# Mutating a nanobody against a bacterial protein annotated as Neuromedin U

Target sequence: MRTLPGVIGLLMLLPAISQADEPDAIEKATNPLHLSTSVAVQDYYTPELYGSDRHTNDTLFRATVPVAANDWVPVPQILRMTVPLATRPQPQGYSTGLGDINLFDIFLLKQDGVRIGVGPLITASTASEDELGSGKWQAGLSAIVMKSTPQWMAGTLVQWQKSFAGDDARRDVETATFQPIVIYKLPQGWYLRTSGIWSFNRENDDYYIPVGLGGGRAWKMGGNVVSAFIEPQWTVAHQGDGVPKFTLFAGVSIVM

Starting nanobody (VHH): QVQLQESGGGLVQPGGSLRLSCTASESLRYVYSMGWYRQISGKERELVARIRDSGGPTDYSDSVKGRFTITRDNTKNTVYLQMNSLKRGDTAVYYCNAYLDLFYASYGIWGQGTQVTVSS

A model of the two together, with the target as the first chain:
């Protein structure tokens, strides 16, 4: 069994002395509609694809910034930027480098009980090599709904995006995703999680449906919350070649 | 599973010609590029020629420019390598490659290889 690339050092943050208050820390660390500044490093490692024994990896650097309601926009907003460091197969070996940068802006329309947000997204054609991105600039929409209780949090993020510019020699892109998110809260800041992203190619009928079950922990560090998690995900249905069979998803975050 | 099958290799005298062909076992959806690589004994596999689509951009190694020509027939899922003015240094196993631009990941697939031997 070869060592897994791309999952180095991120687990070194495992558990310092913790002042974790269980549900509050878990909620702050896992609710994508929580109005706090955060940074995260996450990794998706896919050791095998349908139709190939090749692997892929995405290390995602994410930052999230809230914007308060103001005279121009009377609801809060959440901006998230994702910078991927991607690894993809080449004819000989692998290439690693910058992928396509994504930014979304969510307008938080409802904040009590059920939290609801909608907003635009853009994906820039910033990949450093052809295999690391689509070659296309894309724009689209996001919608997210989340509900939390002291014992669990559940909801979904739905996205759609379509190419509008880029390399004419590359295929047009239209993608819909559905990401069900469930967190089950446990004592001392531990939690169970599932967050597989169900992905549908709207240009041809290819799709894949990963379903995961993992766990993590959140704890307070001063005025911040730190979290780490690991979530194995299995593709339970798919159509087309080159989609993941299995993915190990892991990450760490600081919410300020 | 998509597979590539090469043909056209063999023994030829210096200055001679060969035409390699590579056909996919079934239609290659979303093929980004097809090409030929070769492995000279004791060396790593190296690019010989690559073509992105029928009539599209081509890429040749310096050692074969002007002597080799790659063409691609998308209706037959086939790529051809016309090798003219062959030299002893062209002796190698030649591998067909296809690179797929797919929904989640782009990746390459390889043929089994065909031997080309240039000797007097």
């Amino acid at each position: 069994m070869r060592t897994l690339p791309g999952v180095i050092g991120l687990l070194m943050l495992l558990p310092a002395i913790s002042q974790a208050d269980e549900p509050d820390a878990i909620e702050k660390a896992t609710n994508p509609l929580h109005l706090s500044t955060s940074v995260a490093v996450q990794d998706y490692y896919t050791p095998e694809l349908y139709g190939s024994d090749r692997h892929t990896n995405d290390t995602l650097f994410r930052a999230t910034v809230p914007v308060a309601a103001n005279d121009w926009v009377p609801v809060p907003q959440i901006l998230r930027m994702t910078v991927p460091l991607a690894t993809r197969p080449q004819p000989q070996g692998y290439s690693t480098g910058l992928g396509d940068i994504n930014l979304f802006d969510i307008f938080l329309l409802k904040q009590d009980g059920v939290r609801i947000g909608v907003g635009p997204l853009i994906t820039a054609s910033t990949a450093s090599e052809d295999e690391l991105g689509s070659g296309k600039w894309q724009a689209g929409l996001s919608a997210i709904v989340m509900k939390s209780t002291p014992q669990w949090m559940a909801g979904t993020l739905v996205q759609w995006q379509k190419s509008f510019a880029g390399d004419d020699a590359r295929r047009d892109v239209e993608t819909a995703t559905f990401q069900p998110i469930v967190i089950y809260k446990l004592p001392q800041g531990w939690y169970l999680r599932t967050s597989g992203i169900w992905s549908f190619n709207r240009e041809n009928d290819d799709y894949y449906i990963p379903v995961g079950l993992g766990g993590g922990r959140a704890w307070k560090m001063g005025g911040n919350v730190v979290s780490a998690f690991i979530e194995p995900q299995w593709t339970v249905a798919h159509q087309g070649d080159g989609v993941p069979k299995f993915t190990l998803f892991a990450g760490v975050s600081i919410v300020m | 599973q998509v597979q590539l099958q090469e043909s056209g290799g063999g023994l030829v005298q210096p200055g001679g010609s060969l035409r390699l062909s590579c056909t996919a076992s079934e239609s290659l959806r979303y093929v980004y590029s097809m090409g030929w690589y070769r492995q000279i004994s004791g060396k790593e596999r190296e690019l010989v020629a690559r073509i992105r689509d029928s009539g599209g951009p081509t890429d040749y190694s310096d050692s074969v420019k002007g002597r080799f020509t790659i063409t691609r027939d998308n209706t037959k899922n086939t790529v051809y390598l016309q090798m003219n003015s062959l030299k002893r240094g062209d002796t190698a196993v030649y591998y067909c490659n296809a690179y797929l631009d797919l929904f989640y990941a782009s990746y390459g697939i390889w043929g089994q290889g065909t031997q080309v031997t240039v000797s007097s």

Residues are numbered sequentially along each chain, without an antibody numbering scheme. All structures and outcomes here were computed, and none rests on a binding measurement.

The site combined target strands, loops and a short helical stretch. In the nanobody's CDR3, F103 lay against the strand surface around target S199 and Y208, Y104 reached target L49, T56 and the G242–P244 loop, and D101 formed a salt bridge with target R170. Nanobody Y37, N97, Y99 and W110 gathered around target P91. From CDR1 and CDR2, R29 and R52 paired with target D206 and D130, respectively.

Each step was compared with the parent, the best design up to that point.

## Step 1: Positions 101 and 102

Changing D to S at position 101 and L to D at position 102 was predicted to be harmful. The variant could not be placed reliably on the target. Serine could not replace the salt bridge to target R170, and the new aspartate risked repelling target D241, which L102 had touched. Either mutation might have been responsible.

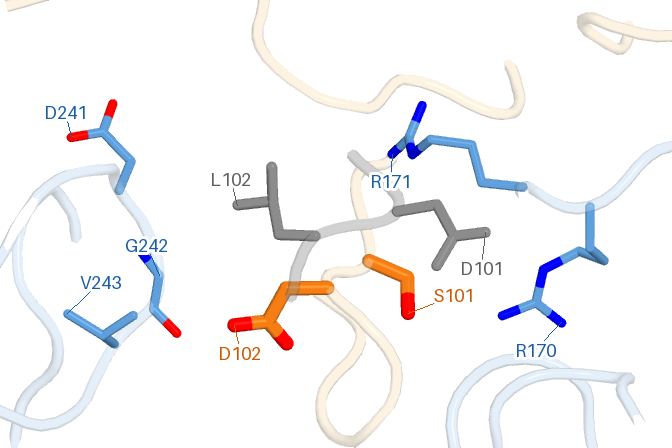
D101S and L102D laid onto the parent's pose near target R170, R171 and D241, with old side chains gray, new ones orange and target residues blue. In every panel, a dashed line is a polar contact in that particular model; the text follows the consensus of the predictions, so the two can differ.

## Step 2: Positions 99 and 104

The variant with Y to D at position 99 and Y to H at position 104 ranked worse. Its binding position was uncertain. Y99 had hydrogen-bonded to the backbone of target P89 and touched E131, an unpromising neighbor for another acid. Histidine was probably too short to reproduce both Y104's broad contact and its hydrogen bond to target T56. The two effects could not be separated.

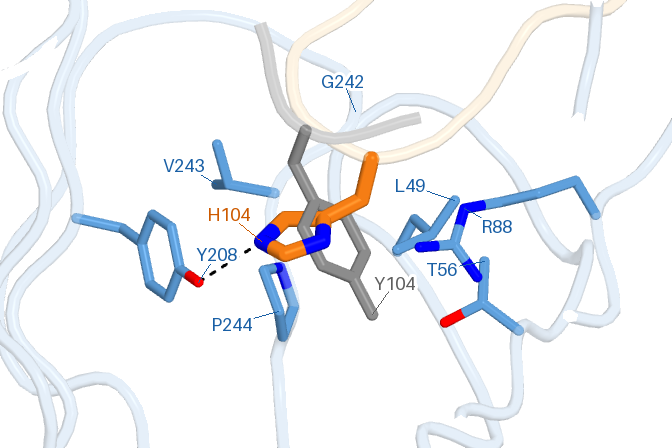
Y104H near target L49, T56, Y208 and V243.

## Step 3: Positions 101 and 104

Together, D to G at position 101 and Y to F at position 104 came out behind in the prediction. No dependable pose emerged. Glycine removed the charge facing target R170 and may have loosened CDR3, while phenylalanine lacked the hydroxyl for bonding to target T56.

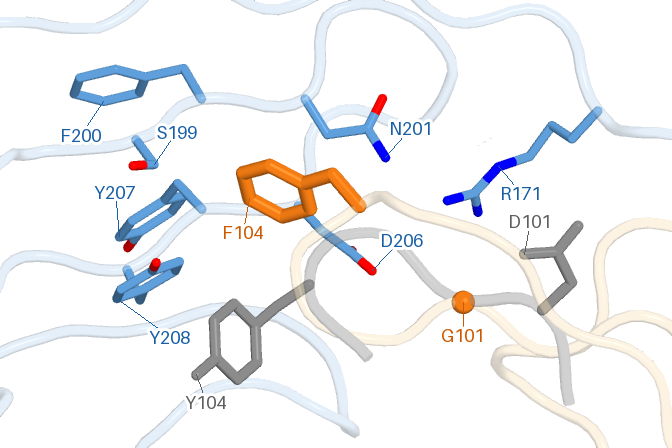
Y104F and D101G with target R171, S199, D206 and Y208.

## Step 4: Position 103

The mutation F to Y at position 103 was computed to be strongly unfavorable. F103 had rested against target T175, S199, F200, N201, D206 and Y208, but the variant had no well-defined pose. Since tyrosine adds only a hydroxyl, the space was perhaps too tight for it or offered no suitably placed hydrogen-bond partner.

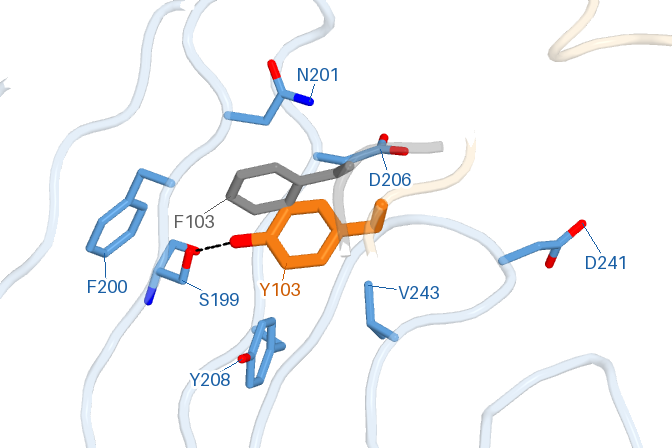
F103Y beside target S199, F200, N201 and Y208.

## Step 5: Positions 30 and 108

With Y to N at position 30 and G to F at position 108, the design was a far better predicted binder. In CDR1, N30 gave up the tyrosine's hydrogen bond to target N204 and only grazed R171. In CDR3, where glycine had made no lasting contact, F108 lay against target Q90 and P91. Aromatic rings stack well on proline, making this a plausible source of the gain, though neither mutation was tested alone. The backbones of nanobody L102 and F103 also gained hydrogen bonds to target R171. This variant became the parent.

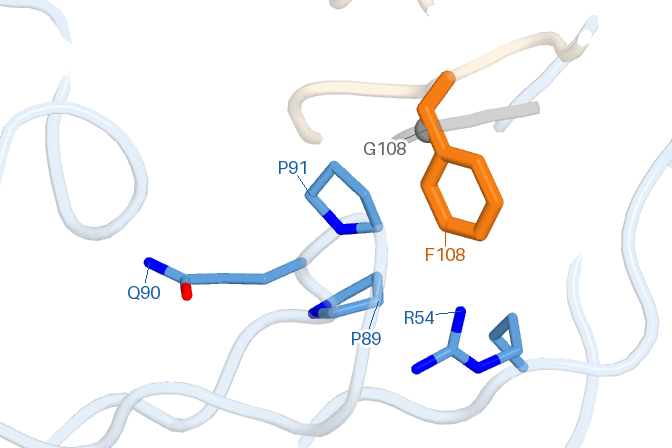
G108F beside target P89, Q90 and P91.

## Step 6: Positions 101 and 108

Combining D to N at position 101 with F to D at position 108 ranked far worse. The placement became unreliable. One mutation neutralized the partner of target R170, and the other replaced the ring against target Q90 and P91 with a small, charged group that favors water. Both could have contributed.

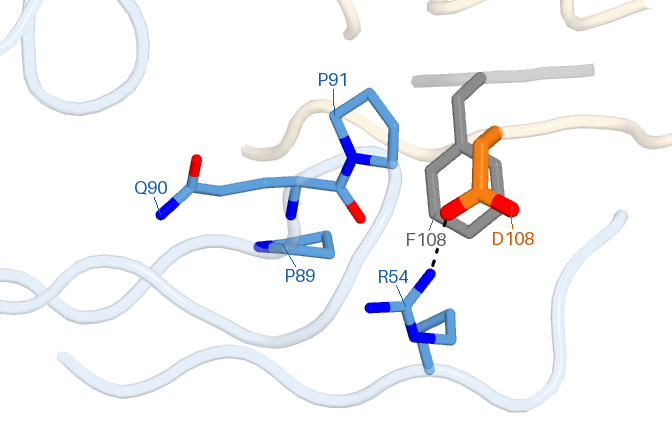
F108D near target P89, Q90 and P91.

## Step 7: Position 102

Exchanging L for I at position 102 was predicted to be harmful. The side chain shifted from target D241 to G242, and nanobody residues 101–103 lost their hydrogen bonds to target R171. New contacts from F103 to target Y207 and V243 did not compensate. Isoleucine branches closer to the backbone than leucine and may have distorted this turn of CDR3.

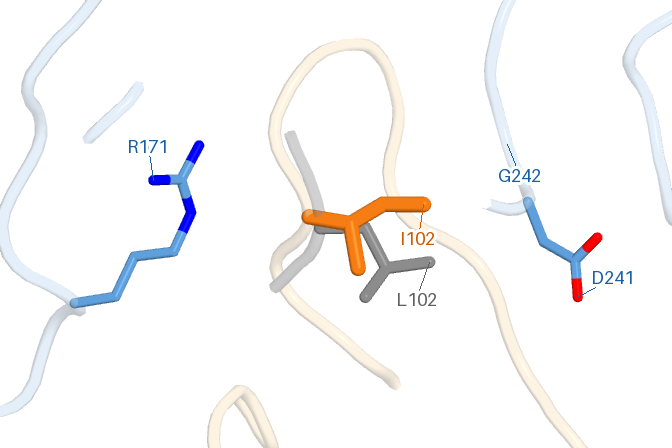
L102I with target R171, D241 and G242.

## Step 8: Position 101

On its own, D to N at position 101 came out far behind in the prediction. D101 had formed a salt bridge with target R170 and a hydrogen bond to the R171 backbone, whereas N101 merely brushed target G133 and R170. The backbone bonds from nanobody L102 and F103 to target R171 also disappeared. Because asparagine is nearly the same size as aspartate, the negative charge was probably what held this arrangement together.

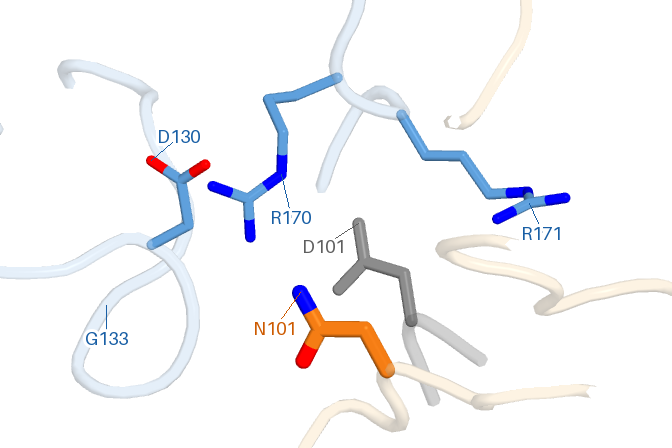
D101N near target G133, R170 and R171.

## Step 9: Positions 31 and 108

The pair V to L at position 31 and F to G at position 108 was computed to be highly unfavorable. CDR1 position 31 had no persistent target contact with either side chain, while glycine left target Q90 and P91 without the ring that had covered them. Nanobody Y107 also lost hold of target G51. Removing F108 was the likelier cause, although an indirect effect of L31 remained possible.

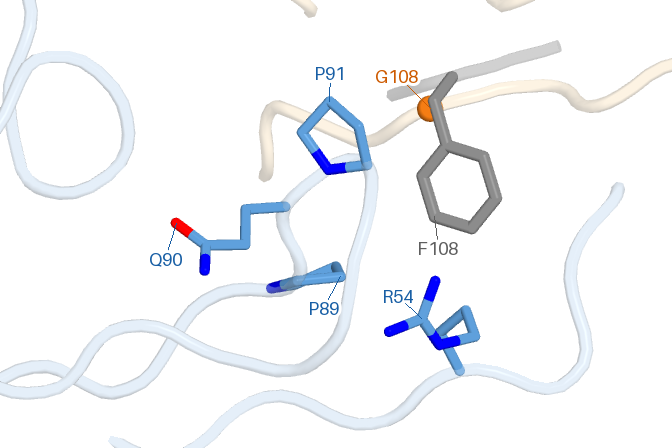
F108G beside target P89, Q90 and P91.

## Step 10: Position 103

Replacing F with L at position 103 gave a much poorer predicted binder. Leucine touched only target Y208 and V243, abandoning T175, S199–N201 and D206. The whole pose shifted, and nanobody Y32 lost its contacts with target D130 and R170. Together with step 4, this suggested a close fit for phenylalanine, which neither a smaller aliphatic group nor a hydroxylated ring could match.

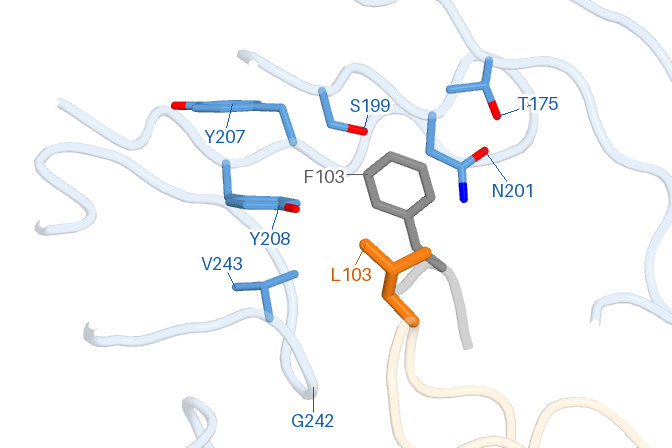
F103L with target T175, S199, Y208 and V243.

## Step 11: Positions 32 and 101

The design carrying Y to G at position 32 and D to P at position 101 ranked far worse. In CDR1, glycine lost the tyrosine's hydrogen bond to target D130 and its contact with R170. Proline still touched target R171 but could form no salt bridge, and the backbone bonds from nanobody L102 and F103 vanished again. This resembled step 8, though Y32's removal may have added to the loss.

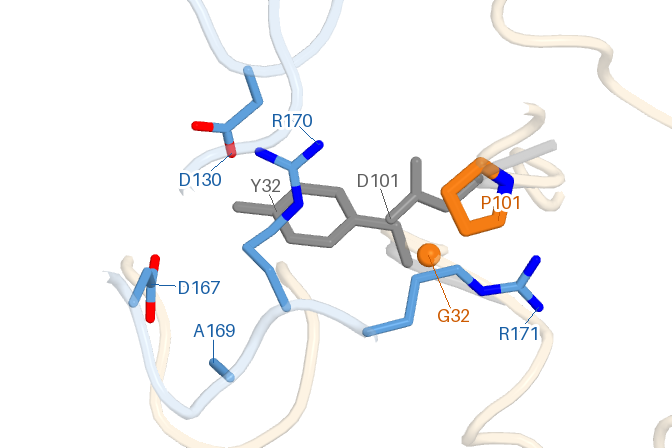
D101P and Y32G near target D130, R170 and R171.

## Step 12: Positions 99 and 107

Introducing Y to F at position 99 and Y to L at position 107 was predicted to be helpful. In the parent, Y99 touched only target E131, whereas F99 also reached D130 and R170. L107 lost the tyrosine's hydrogen bond to the target G51 backbone but kept S52 and gained G242. Nanobody A105 formed a backbone-to-backbone hydrogen bond with target G242, and Y32 bonded to target D167. The smaller side chains may have let the loops settle closer, but neither could be credited separately. Both passed into the new parent.

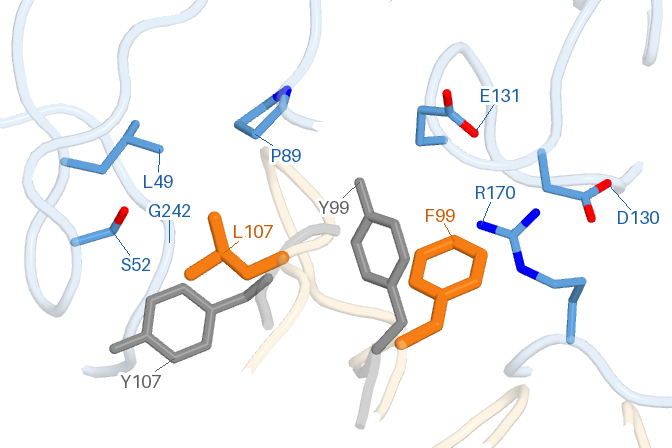
Y107L and Y99F with target S52, D130, E131, R170 and G242.

## Step 13: Positions 32 and 53

Mutating Y to H at position 32 and D to L at position 53 came out behind in the prediction. H32 retained target A169 and R170 but lost D130 and the hydrogen bond to D167, probably through its shorter reach. In CDR2, D53 had only skimmed target A169, and L53 found no stable partner. A new salt bridge from nanobody R52 to target D167 did not rescue the pair.

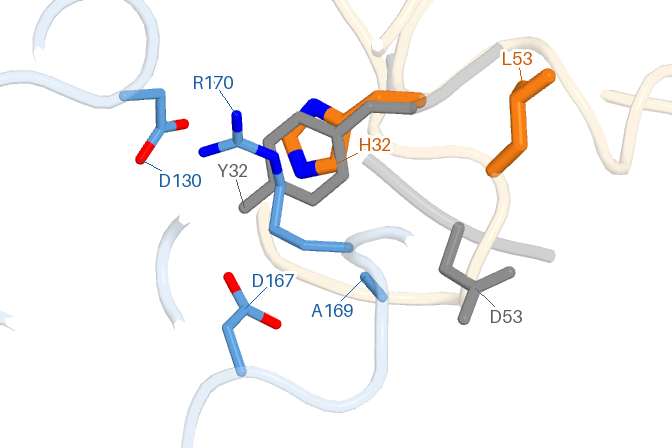
Y32H and D53L near target D130, D167, A169 and R170.

## Step 14: Position 52

The mutation R to K at position 52 was computed to be favorable. This CDR2 residue stayed positive but switched its salt bridge from target D130 to D167. Lysine's compact charged tip may have fitted better beside nanobody Y32, although trading one salt bridge for another did not clearly explain the gain. K52 was carried forward.

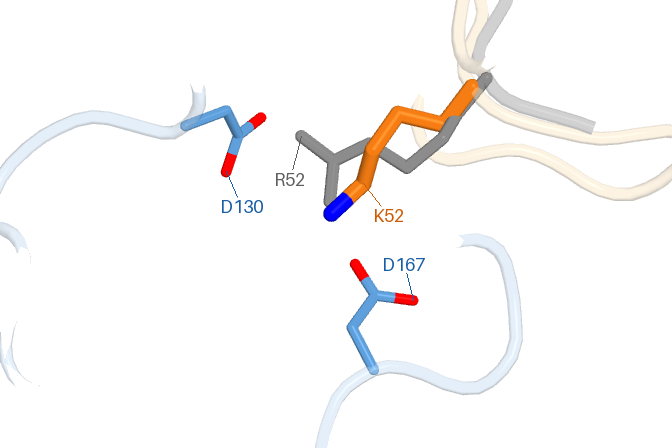
R52K with target D130 and D167.

## Step 15: Position 108

Substituting V for F at position 108 ranked far worse. F108 had spanned target P89, Q90 and P91, while valine reached only P91. Farther away, nanobody Y32 lost target D167 and A169. This single mutation suggested that hydrophobicity was not enough here and that the ring's breadth mattered.

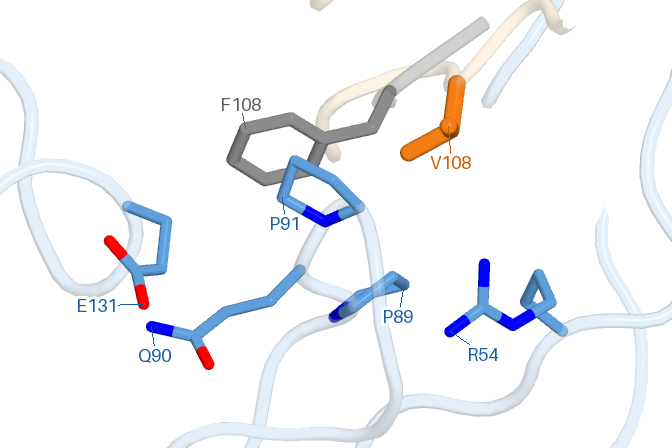
F108V beside target P89, Q90 and P91.

## The final design and the target's preferences

The best design came from step 14 and was a far better predicted binder than the start, with a confidently modelled interface. It carried Y30N, R52K, Y99F, Y107L and G108F.

Final nanobody: QVQLQESGGGLVQPGGSLRLSCTASESLRNVYSMGWYRQISGKERELVARIKDSGGPTDYSDSVKGRFTITRDNTKNTVYLQMNSLKRGDTAVYYCNAFLDLFYASLFIWGQGTQVTVSS

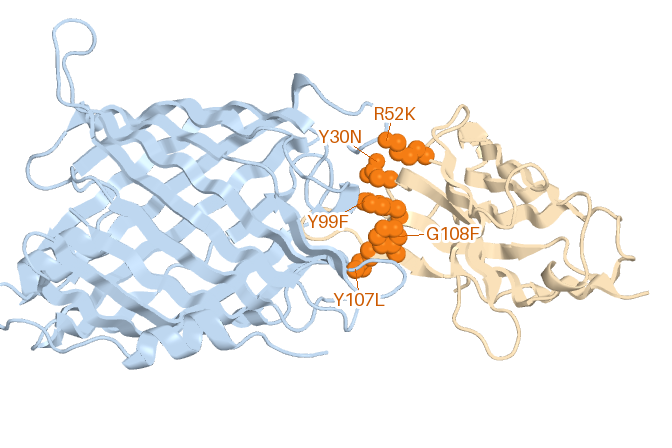
The final complex, with the target pale blue, the nanobody pale orange and side chains that differ from the start shown as orange spheres.

The predictions favored an interface carried mainly by CDR3. Single mutations supported phenylalanine at 103 against the target strands around S199 and Y208, phenylalanine at 108 across target P89–P91, and aspartate at 101 facing target R170 and R171. They also favored leucine over isoleucine at 102 and lysine over arginine at 52, near target D167. Evidence from paired mutations, which was less certain, favored keeping tyrosines at 32 and 104 and using F99 with L107. N30 was retained, but its own contribution was unresolved.

The changes to avoid, according to the predictions, were removing the charge at 101, branching close to the backbone at 102, enlarging or shrinking the side chain at 103, and replacing the ring at 108 with a small residue.